The target was a dipeptidylpeptidase IV N-terminal domain-containing protein from an Acidobacteriota bacterium.

Target sequence: MRPWSLPLDGEELRTRRRRRPRLLQHRIAFNRIGPIRTGLFIADADGRNEKSVLPAESLDYNASFSSDGRWIIFTSERAGSADIYWVHPDGSGLERLTSDPAYEDQAALSPDGSTLAFVSTRGSGMADIWLLDLATRGYRNLTNHPSNFRPSWSVPLGVD

Starting minibinder sequence: MERAKVSAFERDGELRVRIELEDGTVVNPPADSQVAVLDEEGRRYQIEARSIFGNVRVPVRRFR

This is the structural model for those sequences.
Amino acid sequence: MRPWSLPLDGEELRTRRRRRPRLLQHRIAFNRIGPIRTGLFIADADGRNEKSVLPAESLDYNASFSSDGRWIIFTSERAGSADIYWVHPDGSGLERLTSDPAYEDQAALSPDGSTLAFVSTRGSGMADIWLLDLATRGYRNLTNHPSNFRPSWSVPLGVD
Amino acid sequence: MERAKVSAFERDGELRVRIELEDGTVVNPPADSQVAVLDEEGRRYQIEARSIFGNVRVPVRRFR
Repeated sequence: MRPWSLPLDGEELRTRRRRRPRLLQHRIAFNRIGPIRTGLFIADADGRNEKSVLPAESLDYNASFSSDGRWIIFTSERAGSADIYWVHPDGSGLERLTSDPAYEDQAALSPDGSTLAFVSTRGSGMADIWLLDLATRGYRNLTNHPSNFRPSWSVPLGVD
Repeated sequence: MERAKVSAFERDGELRVRIELEDGTVVNPPADSQVAVLDEEGRRYQIEARSIFGNVRVPVRRFR
């Protein structure tokens, strides 16, 4: 068994005055994997206090947080095609960010919140990485030459 | 790039996965779920937990 995280060195034990990170107060957002309509949920890190963010009325998947935790970005098929949405963890502010009928998925918001990176089959029909500027709503194809048809983010292997 | 420490356990009749992240934070999502995590340092993870005949597989992807 390989540990994923290493123990901190003894110097952290000696700096007890530092304000500790409060990771357990941050929530996890998740969908349960199933054959239809998965919903979007939020819970404490330990899985307790689970709440529905969005009802299980559509296929919602591949969620990620914004760096400040105010947004959950995810793919949804609620409008008939796979498109990128975001929503606050309390369920308010749901907005469709992309509306091209092409397949759009695998979104991540830049750390400063200004730019959405995502995979889309718009344009050439091949899966390219695109950027959306959230202030101007302008699109740019990042992968100018589609010699790489796979997105740069890792895709889980195995049981899919 | 190290793999997350992973084990499975049952709570209230539901199979869950214990996943320890890089900073020692532990998350306990349901065993068959796709999970977004944000830690206190702003690190973002996507985790897919799957159970198959008593085995649990948990690929993890970290965002910047």

All structures and effects on binding described here were computed by structure prediction, and none was measured in the laboratory.

## Variant 1: V27A+S33I

In the starting binder, V27 on strand 3 packed against target I28 and A45, while S33 on strand 4 only grazed target residues F30 to I33. The V27A+S33I variant was predicted to engage the target far less strongly than its parent, the best design so far. It could not be placed reliably on the target. Alanine may have left a hydrophobic gap, or isoleucine may have crowded the interface, but the two effects could not be separated.

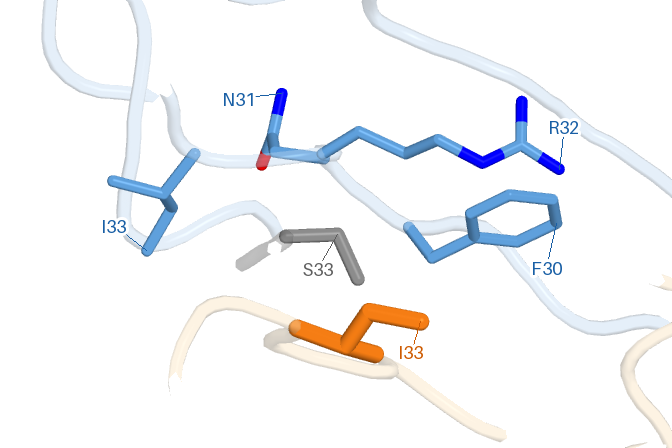
S33I near target F30, N31, R32 and I33, with the old side chain in gray, the new one in orange and target residues in blue. In every panel, a dashed line is a polar contact in that particular model; the text goes by what most predictions agree on, which may be fewer bonds.

## Variant 2: E40S

Binder E40, in the loop after strand 4, lay against target R22. E40S was classed as affinity-enhancing in the prediction and became the new parent. The binder shifted, leaving the serine in faint contact with target Q25. A short, uncharged side chain may have let the loop settle more comfortably, although so light a contact did not itself explain the gain.

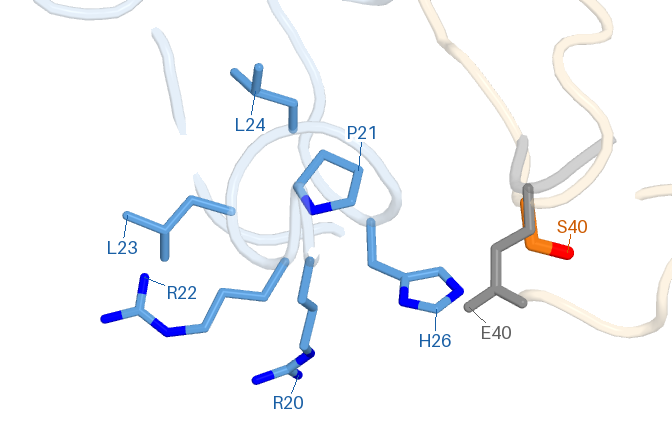
E40S with target R20 to L24 and H26.

## Variant 3: V37T

Binder V37, on strand 4, made only marginal contact with target R27, I28 and F65. Computed against the parent, V37T was strongly negative for binding, and no dependable complex emerged. Because threonine has nearly the shape of valine, the likely cause was its hydroxyl group, placed where the binder's fold or the edge of the interface may need a nonpolar surface.

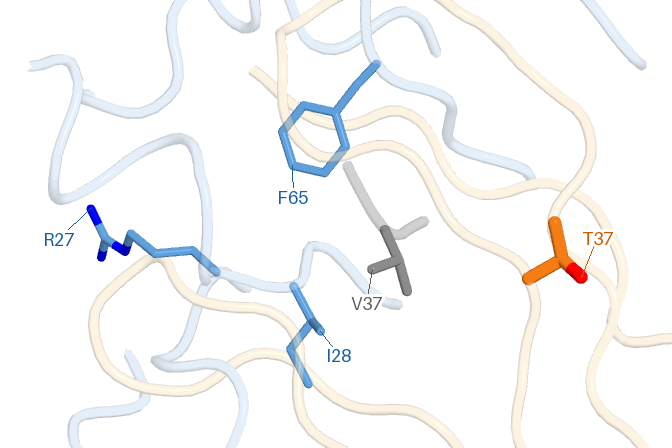
V37T, overlaid on the earlier design's pose, with target R27, I28 and F65.

## Variant 4: E14G+D32F

On binder strand 2, E14 formed a salt bridge with target R32 and lay near the like-charged target E50. Binder D32, on strand 4, made a backbone hydrogen bond with target I33. Introduced together, E14G+D32F were a severe setback for predicted binding, leaving the binder without a well-defined position. Glycine removed the charge and could have loosened its strand, while phenylalanine added bulk where the backbones paired; either might have been responsible.

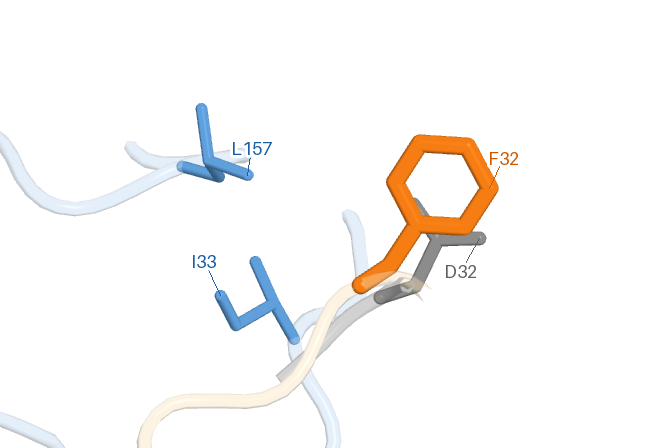
D32F with target I33 and L157.

## Variant 5: N28M

The binder loop residue N28 hydrogen-bonded to target A45, backbone to backbone, and rested on target D46. In comparison with the parent, N28M showed essentially no change in predicted affinity and was not retained. Methionine kept these contacts and added a backbone bond to target G47, consistent with a position that works mainly through its main chain. In the shifted pose, binder S33 and Q34 gained contacts with target F30 and N62, respectively, but binder E14 lost its salt bridge.

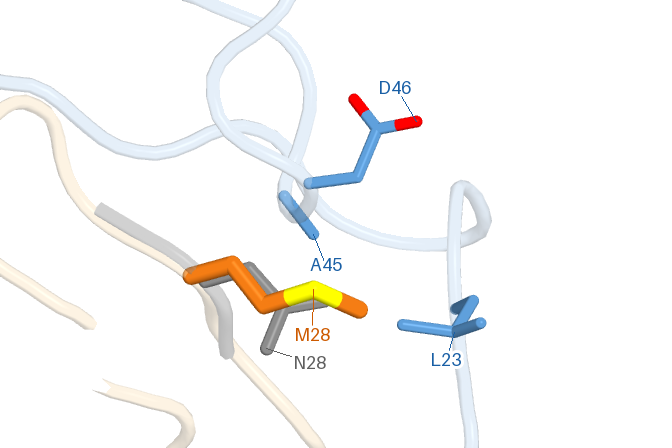
N28M with target L23, A45 and D46, the old binder being superimposed on the new pose.

## Variant 6: L38F

Binder L38, on strand 4, packed against target F65. The modelled effect of L38F on binding was highly unfavorable, and the variant had no trustworthy pose. Phenylalanine preserved the hydrophobic character, so its larger, rigid ring was probably a poor fit for the space that leucine had occupied.

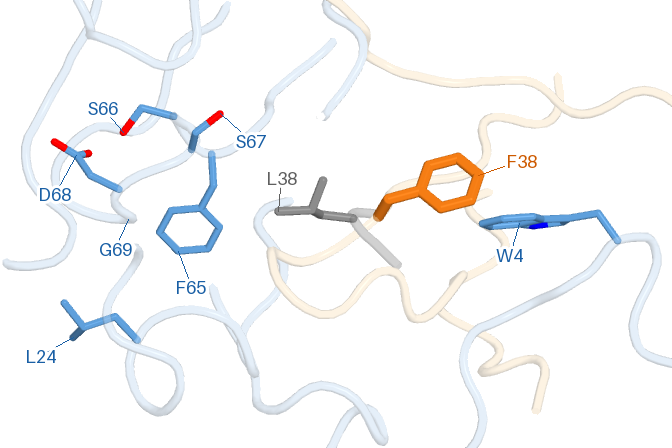
L38F with target W4, L24 and F65 to G69.

## Variant 7: R64Q

The binder's C-terminal R64 just brushed target P111. The R64Q variant was predicted to engage the target about as strongly as the parent, which was kept. The pose moved, and Q64 formed a backbone hydrogen bond with target W153. A bond made by a presumably mobile chain end may contribute little, and the positive charge appeared dispensable.

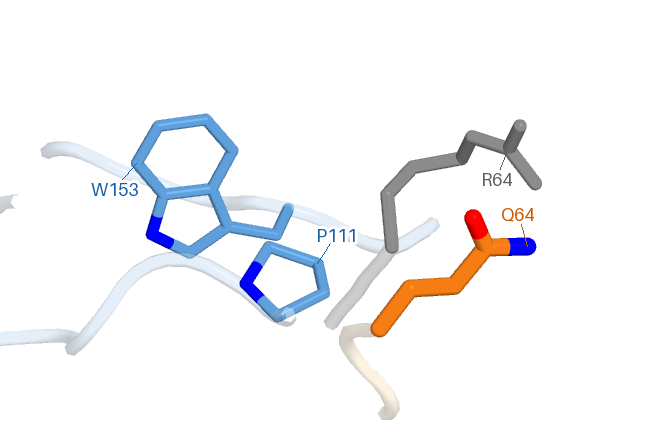
R64Q with target P111 and W153.

## Variant 8: D39T

Binder D39, at the end of strand 4, had only a glancing contact with target Q25. D39T was predicted to be affinity-enhancing and was carried forward with E40S. The threonine itself merely skimmed target H26, but binder T25 now packed against that histidine and binder S40 made a backbone hydrogen bond to it. Binder Q34 also exchanged a hydrogen bond to target N31 for one to the backbone of target N62. The benefit was probably indirect: threonine favors strand geometry and may have positioned the adjoining loop.

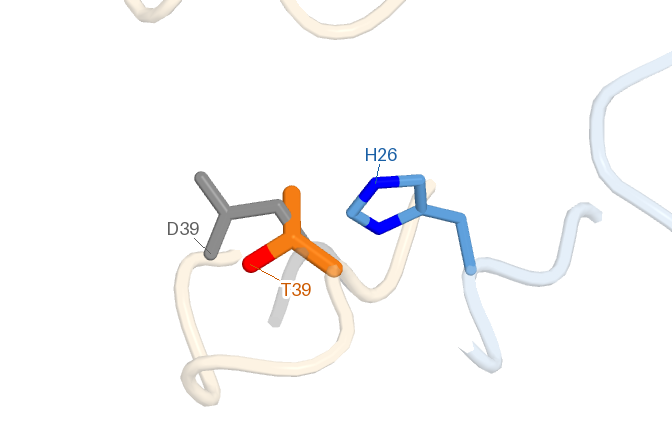
D39T with target H26, the old binder being superimposed on the new pose.

## Variant 9: V35Y

Midway along binder strand 4, V35 nestled against target I28 and F30. Relative to the parent, the computed outcome of V35Y was sharply negative for binding, with no credible bound arrangement. Valine suited this hydrophobic patch, whereas the much longer tyrosine may have held the neighboring strands apart.

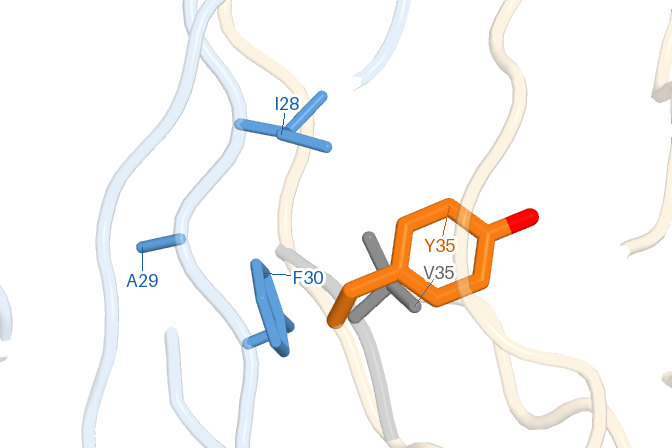
V35Y with target I28, A29 and F30.

## Variant 10: P59Q+F63L

Both positions lay on binder strand 6, where P59 had no persistent contact with the target and F63 packed on target S64. P59Q+F63L improved predicted binding, and both substitutions passed into the new parent. Q59 likewise made no lasting contact, and L63 only lightly met target S64 and A108. Binder Q34 regained its bond to target N31, while binder Q34 and Q46 lost bonds to the target N62 backbone and binder L38 left target S67. These contacts did not account for the gain. Removing proline may have regularized the strand, but neither substitution was tested alone.

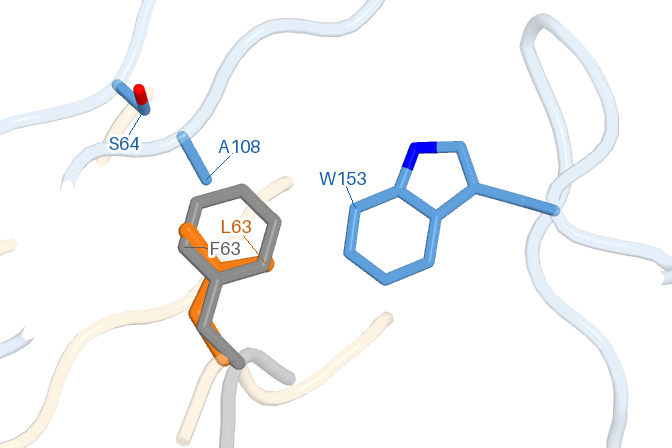
F63L with target S64, A108 and W153.

## Variant 11: P30M+L38Y

Binder P30, in the loop before strand 4, lay against target F30 and R32. Binder L38 packed on target F65 and paired its backbone with target R27. Compared with the parent, P30M+L38Y showed a large loss of predicted affinity. Both new residues kept those contacts, and the tyrosine also reached target D68 and G69, but the binder moved and its R44 lost a hydrogen bond to target S67. Taken with L38F, this suggested that aromatic rings fit poorly at position 38, although the loss of proline's rigidity could have contributed.

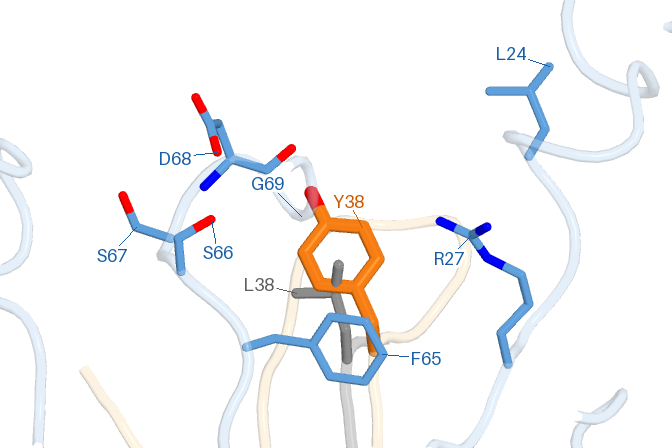
L38Y with target L24, R27 and F65 to G69.

## Variant 12: Q34Y

On binder strand 4, Q34 paired its backbone with target N31, made further hydrogen bonds to target N31 and N62, and packed on target I33. The predicted effect of Q34Y on binding was negligible, so the parent stood. Tyrosine preserved the backbone pairing and the I33 contact, and gave up the other bonds while packing on target Y61. That packing, together with a restored bond from binder Q46 to the target N62 backbone, may have compensated.

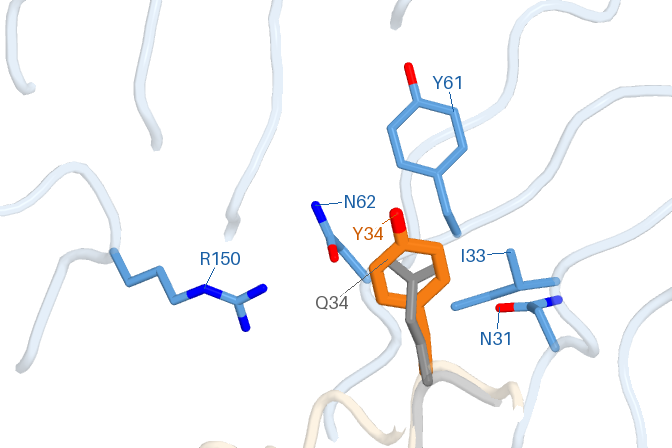
Q34Y with target N31, I33, Y61, N62 and R150.

## Variant 13: Q34E+R44P

This variant altered binder Q34, with its bonds to target N31 and N62, together with R44 on strand 5, which hydrogen-bonded to target S67 and the backbones of target F65 and L109. Q34E+R44P was predicted to bind far less strongly than the parent. E34 still paired with N31, packed on target I33 and bonded to the N62 backbone. P44, by contrast, scarcely reached F65, and the pose shifted. Proline was the likelier cause, since it could not reproduce arginine's hydrogen bonds and tends to disrupt strands.

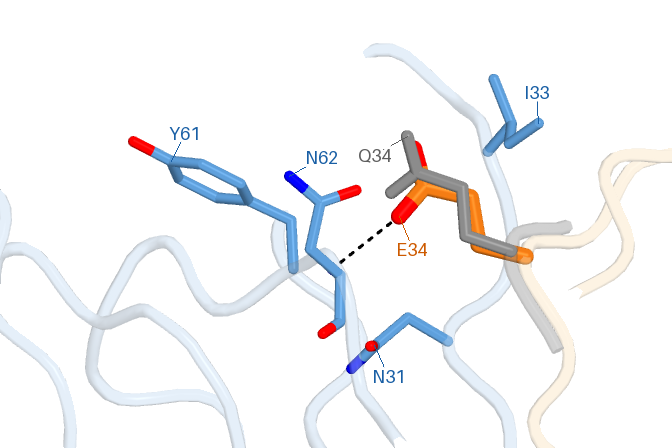
Q34E with target N31, I33, Y61 and N62.

## Variant 14: R16K+E41Q

Binder R16, on strand 2, formed a salt bridge with target E50 and sat near the like-charged target R32. The binder loop residue E41 was only loosely in touch with target H26. R16K+E41Q was classed as strongly affinity-lowering in the model, which found no convincing pose. Lysine retained the charge but may have lacked arginine's reach and hydrogen-bonding geometry; alternatively, the charge of E41 may have mattered. The pair left this unresolved.

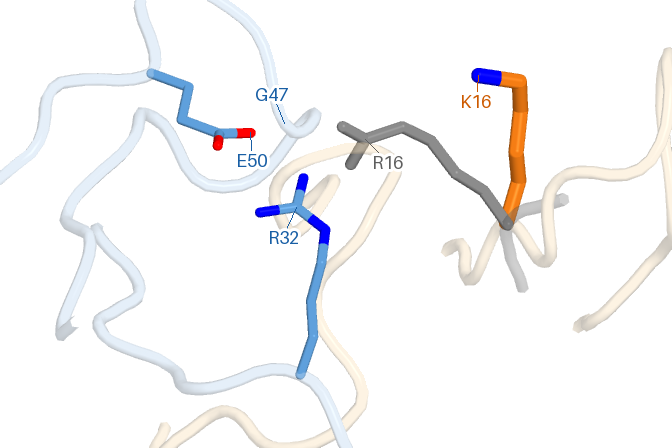
R16K, overlaid on the earlier design's pose, with target R32, G47 and E50.

## Variant 15: Q34E+R64E

Here the substitution of binder Q34, beside target N31, I33 and N62, was combined with a charge reversal at binder R64, on the fringe of target P111. The computed outcome of Q34E+R64E was flat for binding, and the parent was retained. E34 made the same contacts as in variant 13, while E64 hydrogen-bonded to target S67 and packed on P111. Binder D32, L38 and R44 also gained packing contacts. Unless R64E masked a penalty, glutamate was tolerated at position 34, which further implicated R44P in the earlier loss.

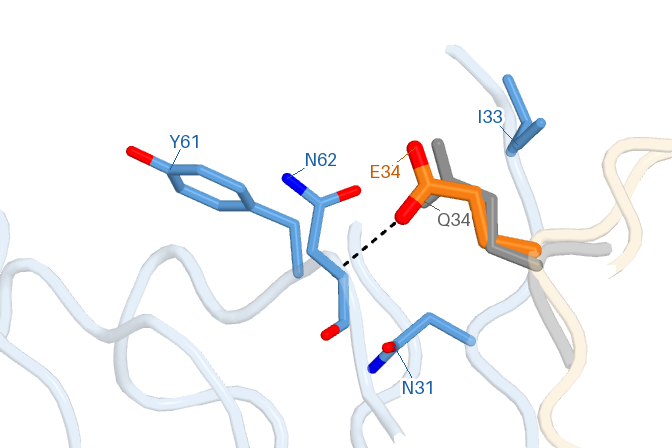
Q34E with target N31, I33, Y61 and N62.

## Variant 16: R61H

Binder R61, on strand 6, had slight contact with target Q106 and W153. R61H was a neutral change for predicted binding and was not adopted. The pose shifted and the histidine just reached target R150, so one peripheral contact seemed simply to have replaced others.

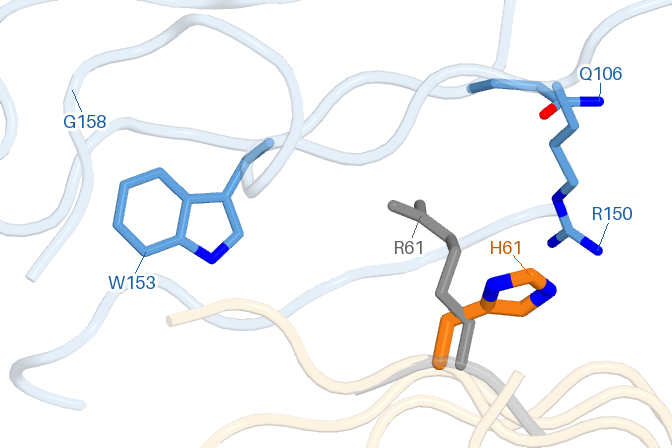
R61H with target Q106, R150, W153 and G158.

## The final design and the target's preferences

The best design was variant 10, which carried D39T+E40S+P59Q+F63L. It was predicted to bind far better than the starting design, through a confidently modelled interface.

Final sequence: MERAKVSAFERDGELRVRIELEDGTVVNPPADSQVAVLTSEGRRYQIEARSIFGNVRVQVRRLR

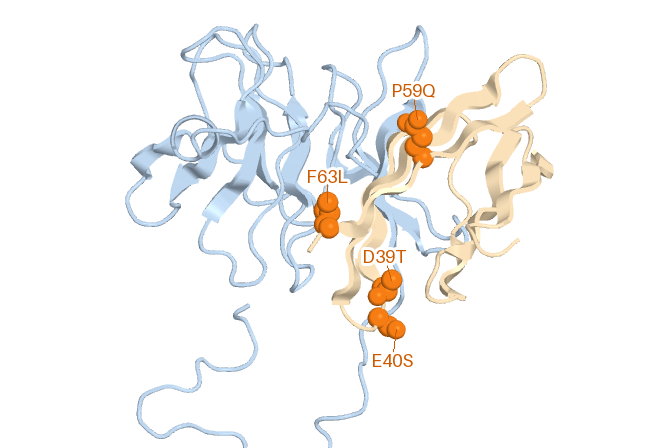
The final complex, with the target in pale blue, the binder in pale orange and side chains that differ from the start as orange spheres.

The predictions favored an interface built on strand pairing, with binder D32, Q34, A36 and L38 bonded through their backbones to target I33, N31, A29 and R27, respectively. Along this strand they favored aliphatic side chains: valine at 35 against target I28 and F30, valine at 37, and leucine at 38 against target F65. Alanine at 36, against target A63 to F65, was never varied. Aromatic rings at 35 or 38 and threonine at 37 were the substitutions to avoid.

Around this core, the results supported keeping binder R44 for its hydrogen bonds to target F65, S67 and L109, and avoiding proline there. On the weaker evidence of paired substitutions, they also supported keeping binder V27 and P30 for packing, and E14 and R16 opposite target R32 and E50, although N28M lost the E14 bridge without a net predicted cost.

Binder positions 28, 34, 61 and 64 tolerated the alternatives tried, whereas the predicted gains came from the margins. The models favored small, uncharged threonine and serine over acidic residues at 39 and 40, beside target L24 to H26, together with the combination of glutamine at 59 and leucine at 63.